Substitutions in a minibinder against a HAD family phosphatase from Actinomadura

Target, HAD family phosphatase (possibly one domain of it): MAQYRSLAYKTGRRWRWVADAIEECGVITGFETGAVSVQQFTDTVRSLFPHGCLSAQDVVVAWQSVLGFTVVEIVHAVRALAADGRLLLASNTNPLHWQSVTSHLLTARIEAPAVLSFEVGYAKPSPNFFSAIFDADQRVADQAIFIDDLEQNVTAARRCGIPGRMHTDPLETAKWLRKLLAAR

Starting minibinder: LRIEVYLDGELVATLEVYKDANGEPYLVVYVGGNAFVLYLDFFERKDDDNDRVTFYVEGITLSYYLKGDYFIIVLTFPDGRTIVVVIPKSDFDR

Backbone model:
Amino acid sequence: MAQYRSLAYKTGRRWRWVADAIEECGVITGFETGAVSVQQFTDTVRSLFPHGCLSAQDVVVAWQSVLGFTVVEIVHAVRALAADGRLLLASNTNPLHWQSVTSHLLTARIEAPAVLSFEVGYAKPSPNFFSAIFDADQRVADQAIFIDDLEQNVTAARRCGIPGRMHTDPLETAKWLRKLLAAR
Amino acid sequence: LRIEVYLDGELVATLEVYKDANGEPYLVVYVGGNAFVLYLDFFERKDDDNDRVTFYVEGITLSYYLKGDYFIIVLTFPDGRTIVVVIPKSDFDR
Repeated sequence: MAQYRSLAYKTGRRWRWVADAIEECGVITGFETGAVSVQQFTDTVRSLFPHGCLSAQDVVVAWQSVLGFTVVEIVHAVRALAADGRLLLASNTNPLHWQSVTSHLLTARIEAPAVLSFEVGYAKPSPNFFSAIFDADQRVADQAIFIDDLEQNVTAARRCGIPGRMHTDPLETAKWLRKLLAAR
Repeated sequence: LRIEVYLDGELVATLEVYKDANGEPYLVVYVGGNAFVLYLDFFERKDDDNDRVTFYVEGITLSYYLKGDYFIIVLTFPDGRTIVVVIPKSDFDR
């Protein structure tokens, strides 16, 4: 959303038109699985608009628009889990978004290992993504719970033998994470 | 400490200081419908050349850095206007 509004402002187009054009060309899937480089991604996005309308940097800045933490309570719980070595980040993402995410994790003093779709070549809900999670931490086999806001990803995790929990409300998730911290 | 930032009479950002369980202060910047958590000691390691941390949110650029005894927060909006918030380190002594 933020990336499309950024480009809409720069191009004088409606944000919905921008979103439809980029999503329909299919470049996002390749970017998030590592099949499309940053340069290929920026070139493709730029090609959807008149020549000279967008610079490569305009696309980079748009895609580095990062949602921060919406609820401070989640940050505290996540930081505590990370400090205990009980956090593994499992993300469908791309190099531009991830760079912004890592900057925010650093300023929030959150350090954790990550399994990233653009690095492993597969995205959730692919079973191969969950195989990469098992490879990253052997404890996942019988000591982990997978939290995601998309039902298809939670279902896929469960099919791979990882207990899953839907994330729907930040305050509910924060409460549940605090309960998890108290238990172990 | 709470700082409200207005642009054309509209509230566009809020900055608040909190302390964690260890008593360490951090800043929360609310902007563009998001919250950014910024621990102050992170910047004490980056006190040299490349000392800015930059976030992009809803067409707004949020930059944060330390200069002497001051924390500098720079907000640049989509139309190019810039607002600078300066917070003395002493405001975090609590």

All structures and binding outcomes given here were computed by a structure prediction model; none was measured.

1. The result for the N34R mutant was simple: it was predicted to bind the target about as well as the starting design. N34 sits on strand 4 of the binder, where it lay against target residues L67 and G68 and its side chain hydrogen-bonded to the backbone of G68. The model did not settle on a reliable placement for R34, so the fate of those contacts is unknown. The contacts do not explain why so large a change in size and charge cost nothing in the prediction. N34 was kept.

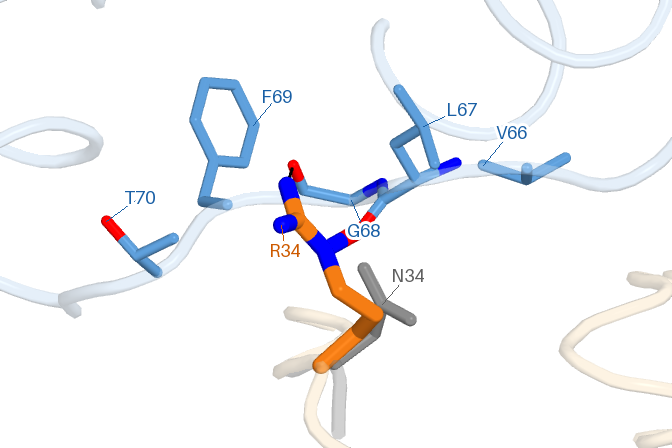
Close-up of N34R, with the old side chain in gray, the new one in orange and target residues V66, L67, G68, F69 and T70 in blue. Each close-up shows one of several predicted models, with close polar atoms joined by dashes; the discussion ignores those that don't recur across predictions.

2. It was the triple mutant E24D, D41L, E58I whose consequences were examined next: predicted binding worsened. In the binder, E24 on strand 3 and D41 in a loop had both formed salt bridges with the target's R109, while E58, in another loop, rested against A2. None of the three new side chains was placed with confidence. D41L removed a negative charge facing an arginine, which may have contributed, but the three substitutions were not separated. The starting design remained the working design.

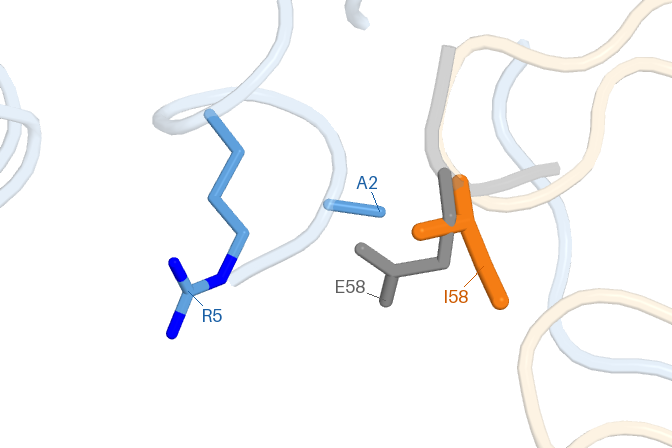
Close-up of E58I laid onto the earlier design's pose, with target residues A2 and R5.

3. Substituting A35V rendered the binder far stickier toward the target, according to the model. Residue 35 is on strand 4, and its backbone pairing with the target's F69 was present before and after. The alanine side chain had made no notable contact of its own, whereas V35 packed against F69, T70, V71 and V72. The larger nonpolar side chain probably suited this mostly nonpolar stretch. Some contacts elsewhere were lost, including the hydrogen bond from the binder's Y39 to R79 and the packing of F36 on G68 and F42 on T107. A35V was the only change, so the predicted gain belongs to it, and it was carried forward.

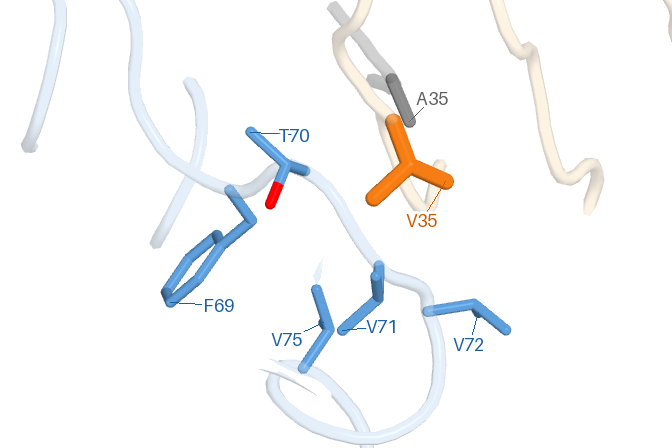
Close-up of A35V, with target residues F69, T70, V71, V72 and V75.

4. For the mutant combining N34Q, D41Q and E58W, the outcome was clear: it was predicted to bind the target far worse. In the working design, N34 packed on L67 and hydrogen-bonded through its side chain to the backbone of G68, D41 held its salt bridge with R109, and E58 made only light contact with L67. The model gave no dependable position for any of the replacements. Glutamine is polar but uncharged, so D41Q could not have preserved the salt bridge; that is one likely contributor among three. The working design still differed from the start by A35V alone.

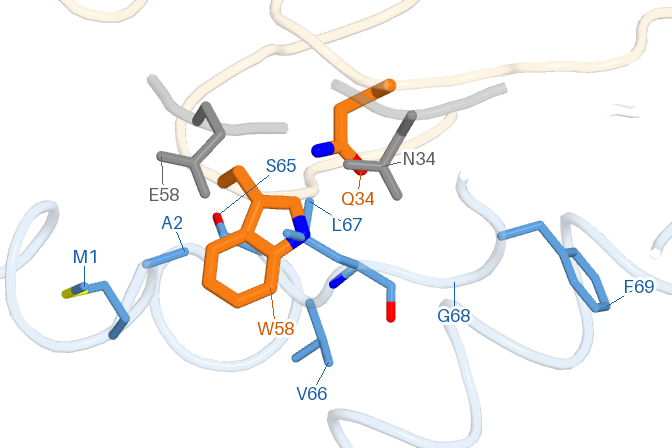
Close-up of N34Q and E58W laid onto the earlier design's pose, with target residues M1, A2, S65, V66, L67, G68 and F69.

5. It was Y30M, D41E and Y56I, made together, whose consequences came next: predicted binding worsened. D41E kept the salt bridge with R109, as expected of one acid replacing another. Y56, on strand 5, had packed against V61, Q64 and S65, and I56 only grazed that surface. Y30 on strand 3 had touched V72 lightly, and M30 made no lasting contact. The binder also lost packing of Y26 on H76 and of V35 on T70, together with the backbone hydrogen bond from V37 to H104, despite a new D20 salt bridge with R109 and new F42 packing on T107. The smaller, non-aromatic side chain at 56 may have covered the target less well, though its share of the loss is unresolved. All three substitutions were dropped.

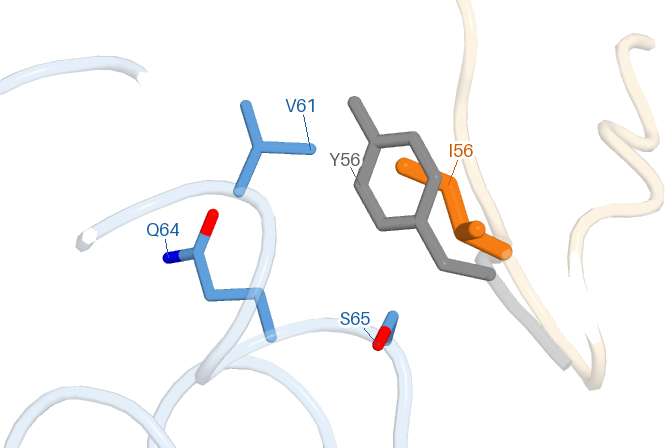
Close-up of Y56I, with target residues V61, Q64 and S65.

6. Substituting V17P, F36I and D49K rendered the binder stickier toward the target in the prediction. Of the three positions, only 36, on strand 4, touched the target. F36 had packed on H104; I36 packed on L67 instead, an aliphatic side chain against another, which may have been a better match. Positions 17, on strand 2, and 49, in a loop, had no steady target contact before or after, so any contribution from them would have been indirect. F42 also regained its packing on T107. The gain cannot be assigned to one substitution, and all three joined A35V in the working design.

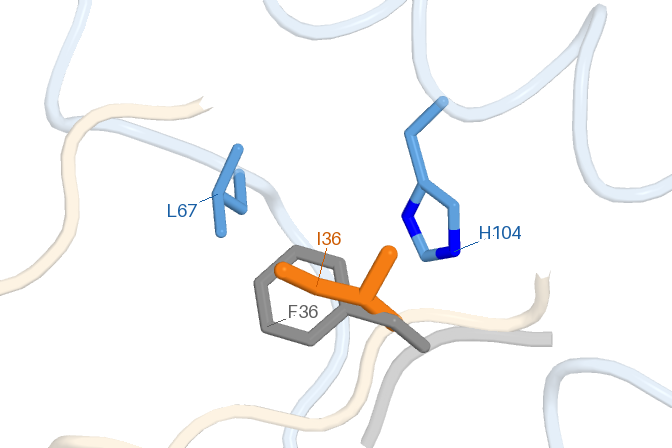
Close-up of F36I, with target residues L67 and H104.

7. The finding for the E24D, V28A, I36P mutant was that it was expected to bind the target far worse. Before the change, E24 lay only lightly against R109, V28 on strand 3 packed on V72, and I36 packed on L67. The model offered no trustworthy placement for D24, A28 or P36. Alanine is smaller than valine and has less nonpolar surface to set against V72, which may be part of the reason, but the trial did not separate the three. The working design was unchanged.

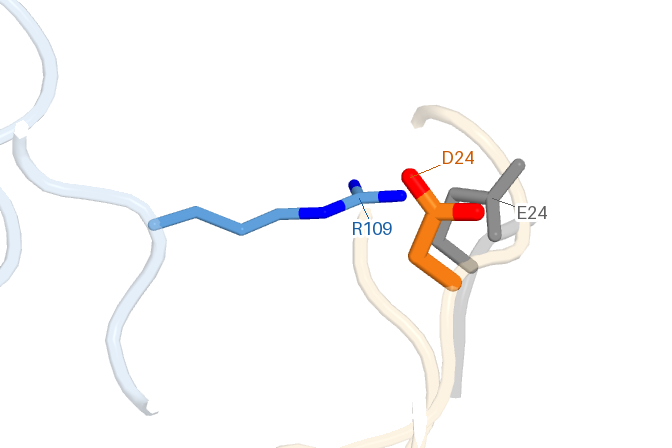
Close-up of E24D laid onto the earlier design's pose, with target residue R109.

8. It was E24R, I36F and L38I whose joint effect was then computed: binding worsened by a large margin. E24 had been close to the target's R109, I36 had packed on L67, and L38, also on strand 4, had packed on T107. None of the new side chains received a confident position. E24R placed a positive charge in the neighborhood of R109, where repulsion is a reasonable suspect. I36F restored the aromatic residue of the starting design, but its effect cannot be read from this combination. E24, I36 and L38 all stayed.

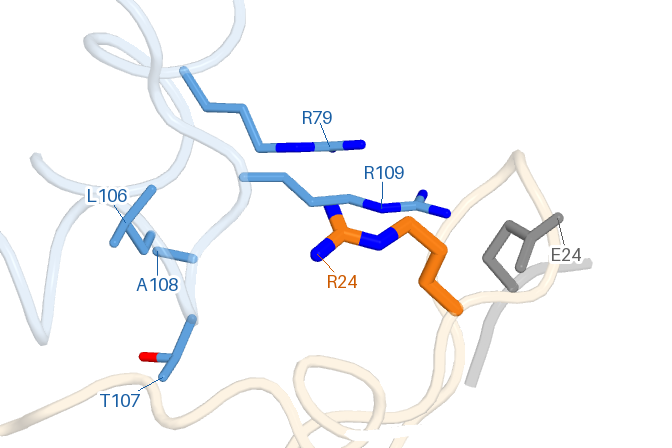
Close-up of E24R laid onto the earlier design's pose, with target residues R79, L106, T107, A108 and R109.

9. Substituting D20W, V57L and P78M rendered the binder far less sticky toward the target, as modelled. D20 on strand 2 had formed a salt bridge with R79, V57 on strand 5 had packed on L67, and P78, in a loop, had packed on Y9. The model was unsure where all three replacements would sit. Tryptophan carries no charge and so could not replace the salt bridge with R79, a plausible part of the loss. The other two changes were more conservative, but their effects were not isolated. The working design stood as before.

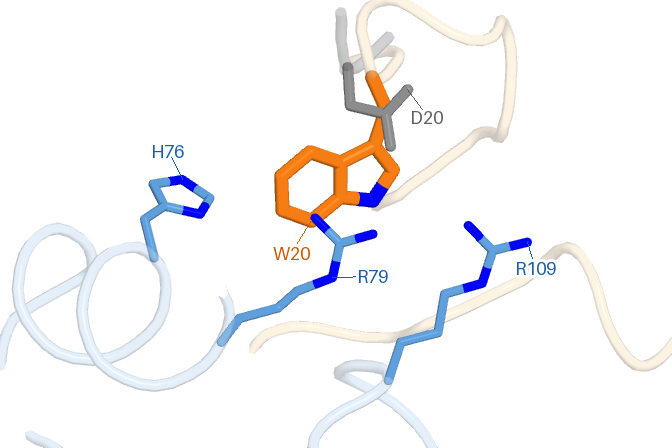
Close-up of D20W laid onto the earlier design's pose, with target residues H76, R79 and R109.

10. With G32K, R52K and G59L in place, the mutant was predicted to bind the target better. All three positions are in binder loops, and none had made steady contact with the target. K32 and K52 still made none. L59, by contrast, packed on S6 and Y9, adding nonpolar surface where glycine had no side chain to offer. That new contact is the likeliest visible source of the gain, although the lysines came with it and cannot be excluded. All three substitutions were carried forward.

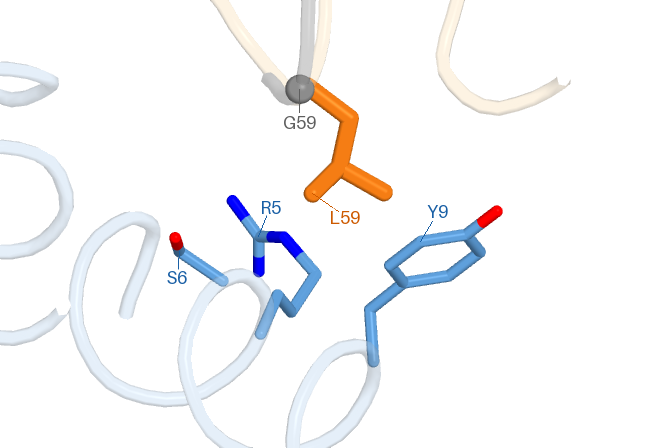
Close-up of G59L, with target residues R5, S6 and Y9.

11. It was E24L, D41Q and F55H whose consequences were tested in combination: predicted binding became far worse. E24 had lightly touched R109, D41 had formed a salt bridge with the same arginine, and F55 on strand 5 had packed on S103 and H104. The new side chains could not be placed reliably. Both acids near R109 were neutralized at once, which probably left that positive charge poorly matched. F55H also exchanged a nonpolar ring for a more polar one, and its share is unknown. The three original residues were retained.

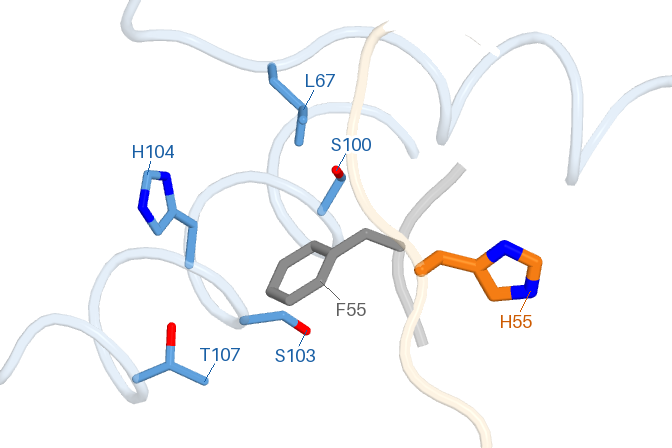
Close-up of F55H laid onto the earlier design's pose, with target residues L67, S100, S103, H104 and T107.

12. Substituting P78I rendered the binder no more and no less sticky toward the target, by the model's estimate. P78 had packed on Y9 and made a backbone hydrogen bond to it. I78 packed on both Y9 and K10, but that hydrogen bond was gone. Elsewhere, I36 shifted its packing from L67 to H104, V37 lost its backbone hydrogen bond to H104, and L59 no longer packed on Y9. Isoleucine is also nonpolar, which may be why the exchange was tolerated. P78 was kept.

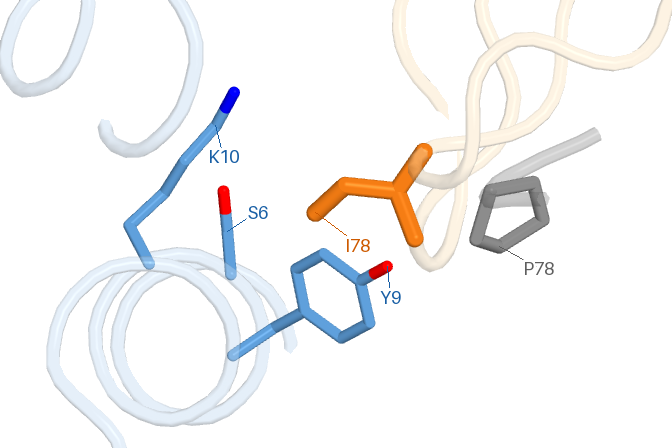
Close-up of P78I, with target residues S6, Y9 and K10.

13. The Y39R, L59S mutant gave a plain answer: it was predicted to bind the target far worse. Y39, on strand 4, had packed on R79, A108 and R109, hydrogen-bonded to R79 and paired through its backbone with T107. L59 had packed on S6 and Y9. Neither R39 nor S59 was positioned with confidence. An arginine at 39 would bring a positive charge toward two target arginines, a likely source of trouble, while serine at 59 gives up nonpolar surface. How the loss divides between them is unknown, and both originals stayed.

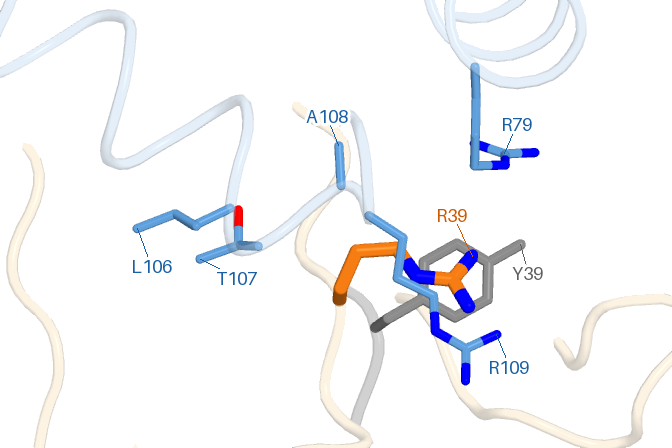
Close-up of Y39R laid onto the earlier design's pose, with target residues R79, L106, T107, A108 and R109.

14. It was the single substitution Y26F whose effect was computed next: binding held at about the same predicted level. Y26 on strand 3 had both packed on H76 and hydrogen-bonded to it. F26 kept the packing and lost the hydrogen bond. I36 moved from L67 to H104, V37 lost its backbone hydrogen bond to H104, and the side chain of R45 lost its hydrogen bond to the backbone of L106. The retained aromatic ring may account for the unchanged prediction. Y26 remained in the working design.

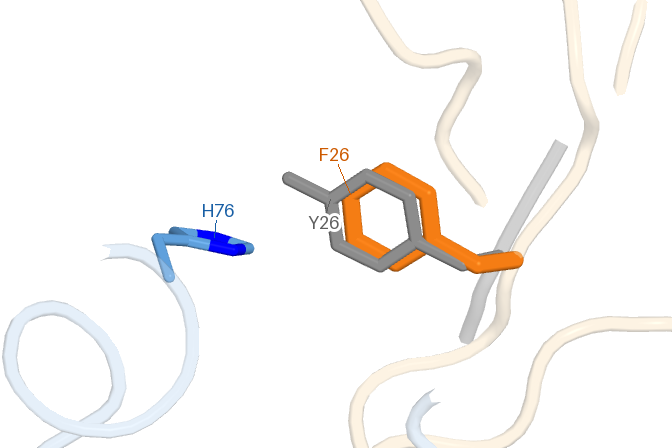
Close-up of Y26F, with target residue H76.

15. Substituting E58L and L59F rendered the binder less sticky toward the target, the model indicated. E58 had formed a salt bridge with R5; L58 packed on A2 instead. L59 had packed on S6 and Y9, and F59 packed on R5 and Y9. E24 gained a salt bridge with R109, but I36 lost its packing on L67, V37 its hydrogen bond to H104 and R45 its hydrogen bond to L106. Loss of the negative charge facing R5 probably mattered, though the pair was not separated. Neither substitution was kept.

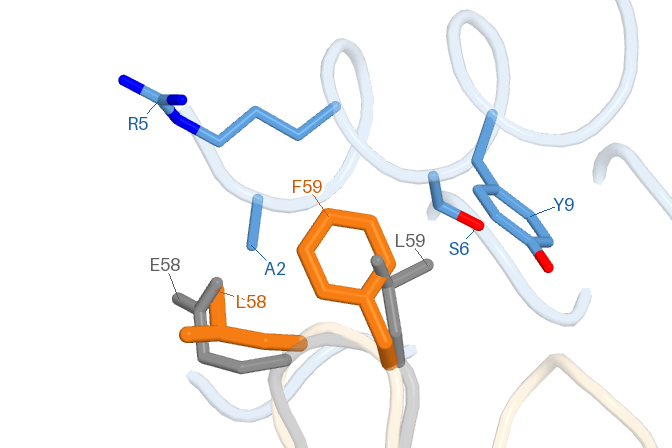
Close-up of L59F and E58L, with target residues A2, R5, S6 and Y9.

16. For the mutant carrying R45K and Y64F, the model's verdict was that it binds the target better. R45, in a loop, had hydrogen-bonded through its side chain to the backbone of L106, but its positive charge also lay close to that of R109. K45 made no steady contact, and E24 now formed a salt bridge with R109. Easing the like-charge crowding around R109 may have helped. Position 64, on strand 6, did not touch the target before or after, and its contribution is unknown. Both substitutions entered the working design.

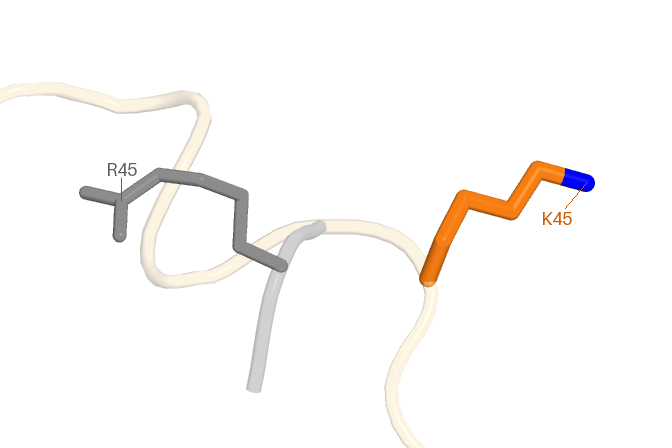
Close-up of R45K with the old binder laid onto the new pose, where no target residue is close enough to be drawn.

17. It was Y39H, E58R and P78A whose combined consequences were computed: predicted binding worsened greatly. Y39 had packed on R79, A108 and R109, E58 had held its salt bridge with R5, and P78 had packed on Y9 with a backbone hydrogen bond to it. The model found no reliable arrangement for the three replacements. E58R swapped an acid for a base opposite R5, so attraction probably became repulsion. Y39H and P78A may have added to the loss. The working design was left as it was.

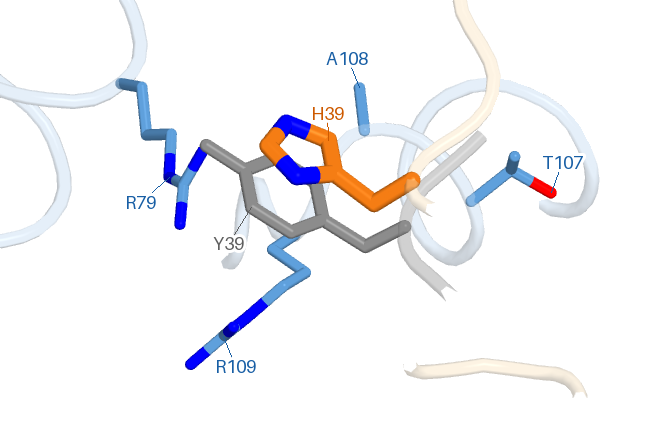
Close-up of Y39H, with target residues R79, T107, A108 and R109.

18. Substituting N34E and Y39S rendered the binder far less sticky toward the target in the computed result. N34 had only brushed L67 and F69 in the working design, while Y39 had kept its packing on R79, A108 and R109 and its backbone pairing with T107. The positions of E34 and S39 were both uncertain. Serine is too small to cover what the tyrosine ring covered, which is a probable cause, although N34E was not tested apart from it. Both substitutions were rejected.

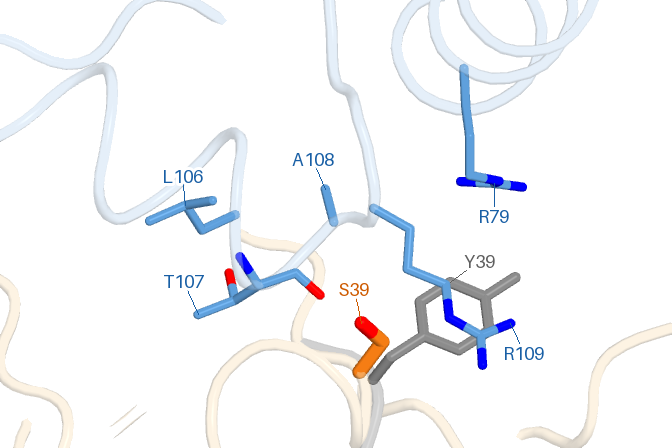
Close-up of Y39S laid onto the earlier design's pose, with target residues R79, L106, T107, A108 and R109.

The best design overall was therefore the mutant from paragraph 16, carrying V17P, G32K, A35V, F36I, R45K, D49K, R52K, G59L and Y64F. It was predicted to bind far better than the starting design.

Final design: LRIEVYLDGELVATLEPYKDANGEPYLVVYVKGNVIVLYLDFFEKKDDKNDKVTFYVELITLSFYLKGDYFIIVLTFPDGRTIVVVIPKSDFDR

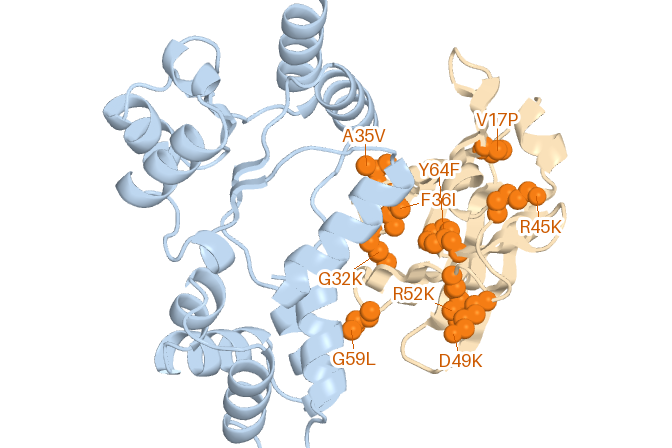
The whole final complex, with the target in pale blue, the binder in pale orange and the side chains that differ from the start shown as orange spheres.

What this target wants from a binder, as far as the predictions show, is a nonpolar strand bordered by well-placed acids. Strand 4 carries much of the interface. Valine at 35 is the best-supported choice, because it was tested alone and filled the surface from F69 to V72. Isoleucine at 36, against L67, arrived in a favorable combination, and the aliphatic residues at 28, 38 and 57 pack on V72, T107 and L67.

The predictions favor aromatic side chains at 26, 39, 55 and 56. At 26 the ring seems to matter more than the tyrosine hydroxyl. At 39, arginine, histidine and serine each appeared only in much weaker combinations, so tyrosine is the safer choice, not a proven necessity.

Acids are favored at 24 and 41, near R109, and at 58, near R5. Neutral or basic replacements there always came with weaker predictions, but never alone. Added positive charge near R79 and R109 is best avoided.

At the edge, leucine at 59 suits S6 and Y9, while position 78 accepted isoleucine in place of proline. Position 34 accepted arginine on its own, so its original asparagine does not appear essential. The changes at 17, 32, 49, 52 and 64 made no steady contact with the target, and whether they help remains open.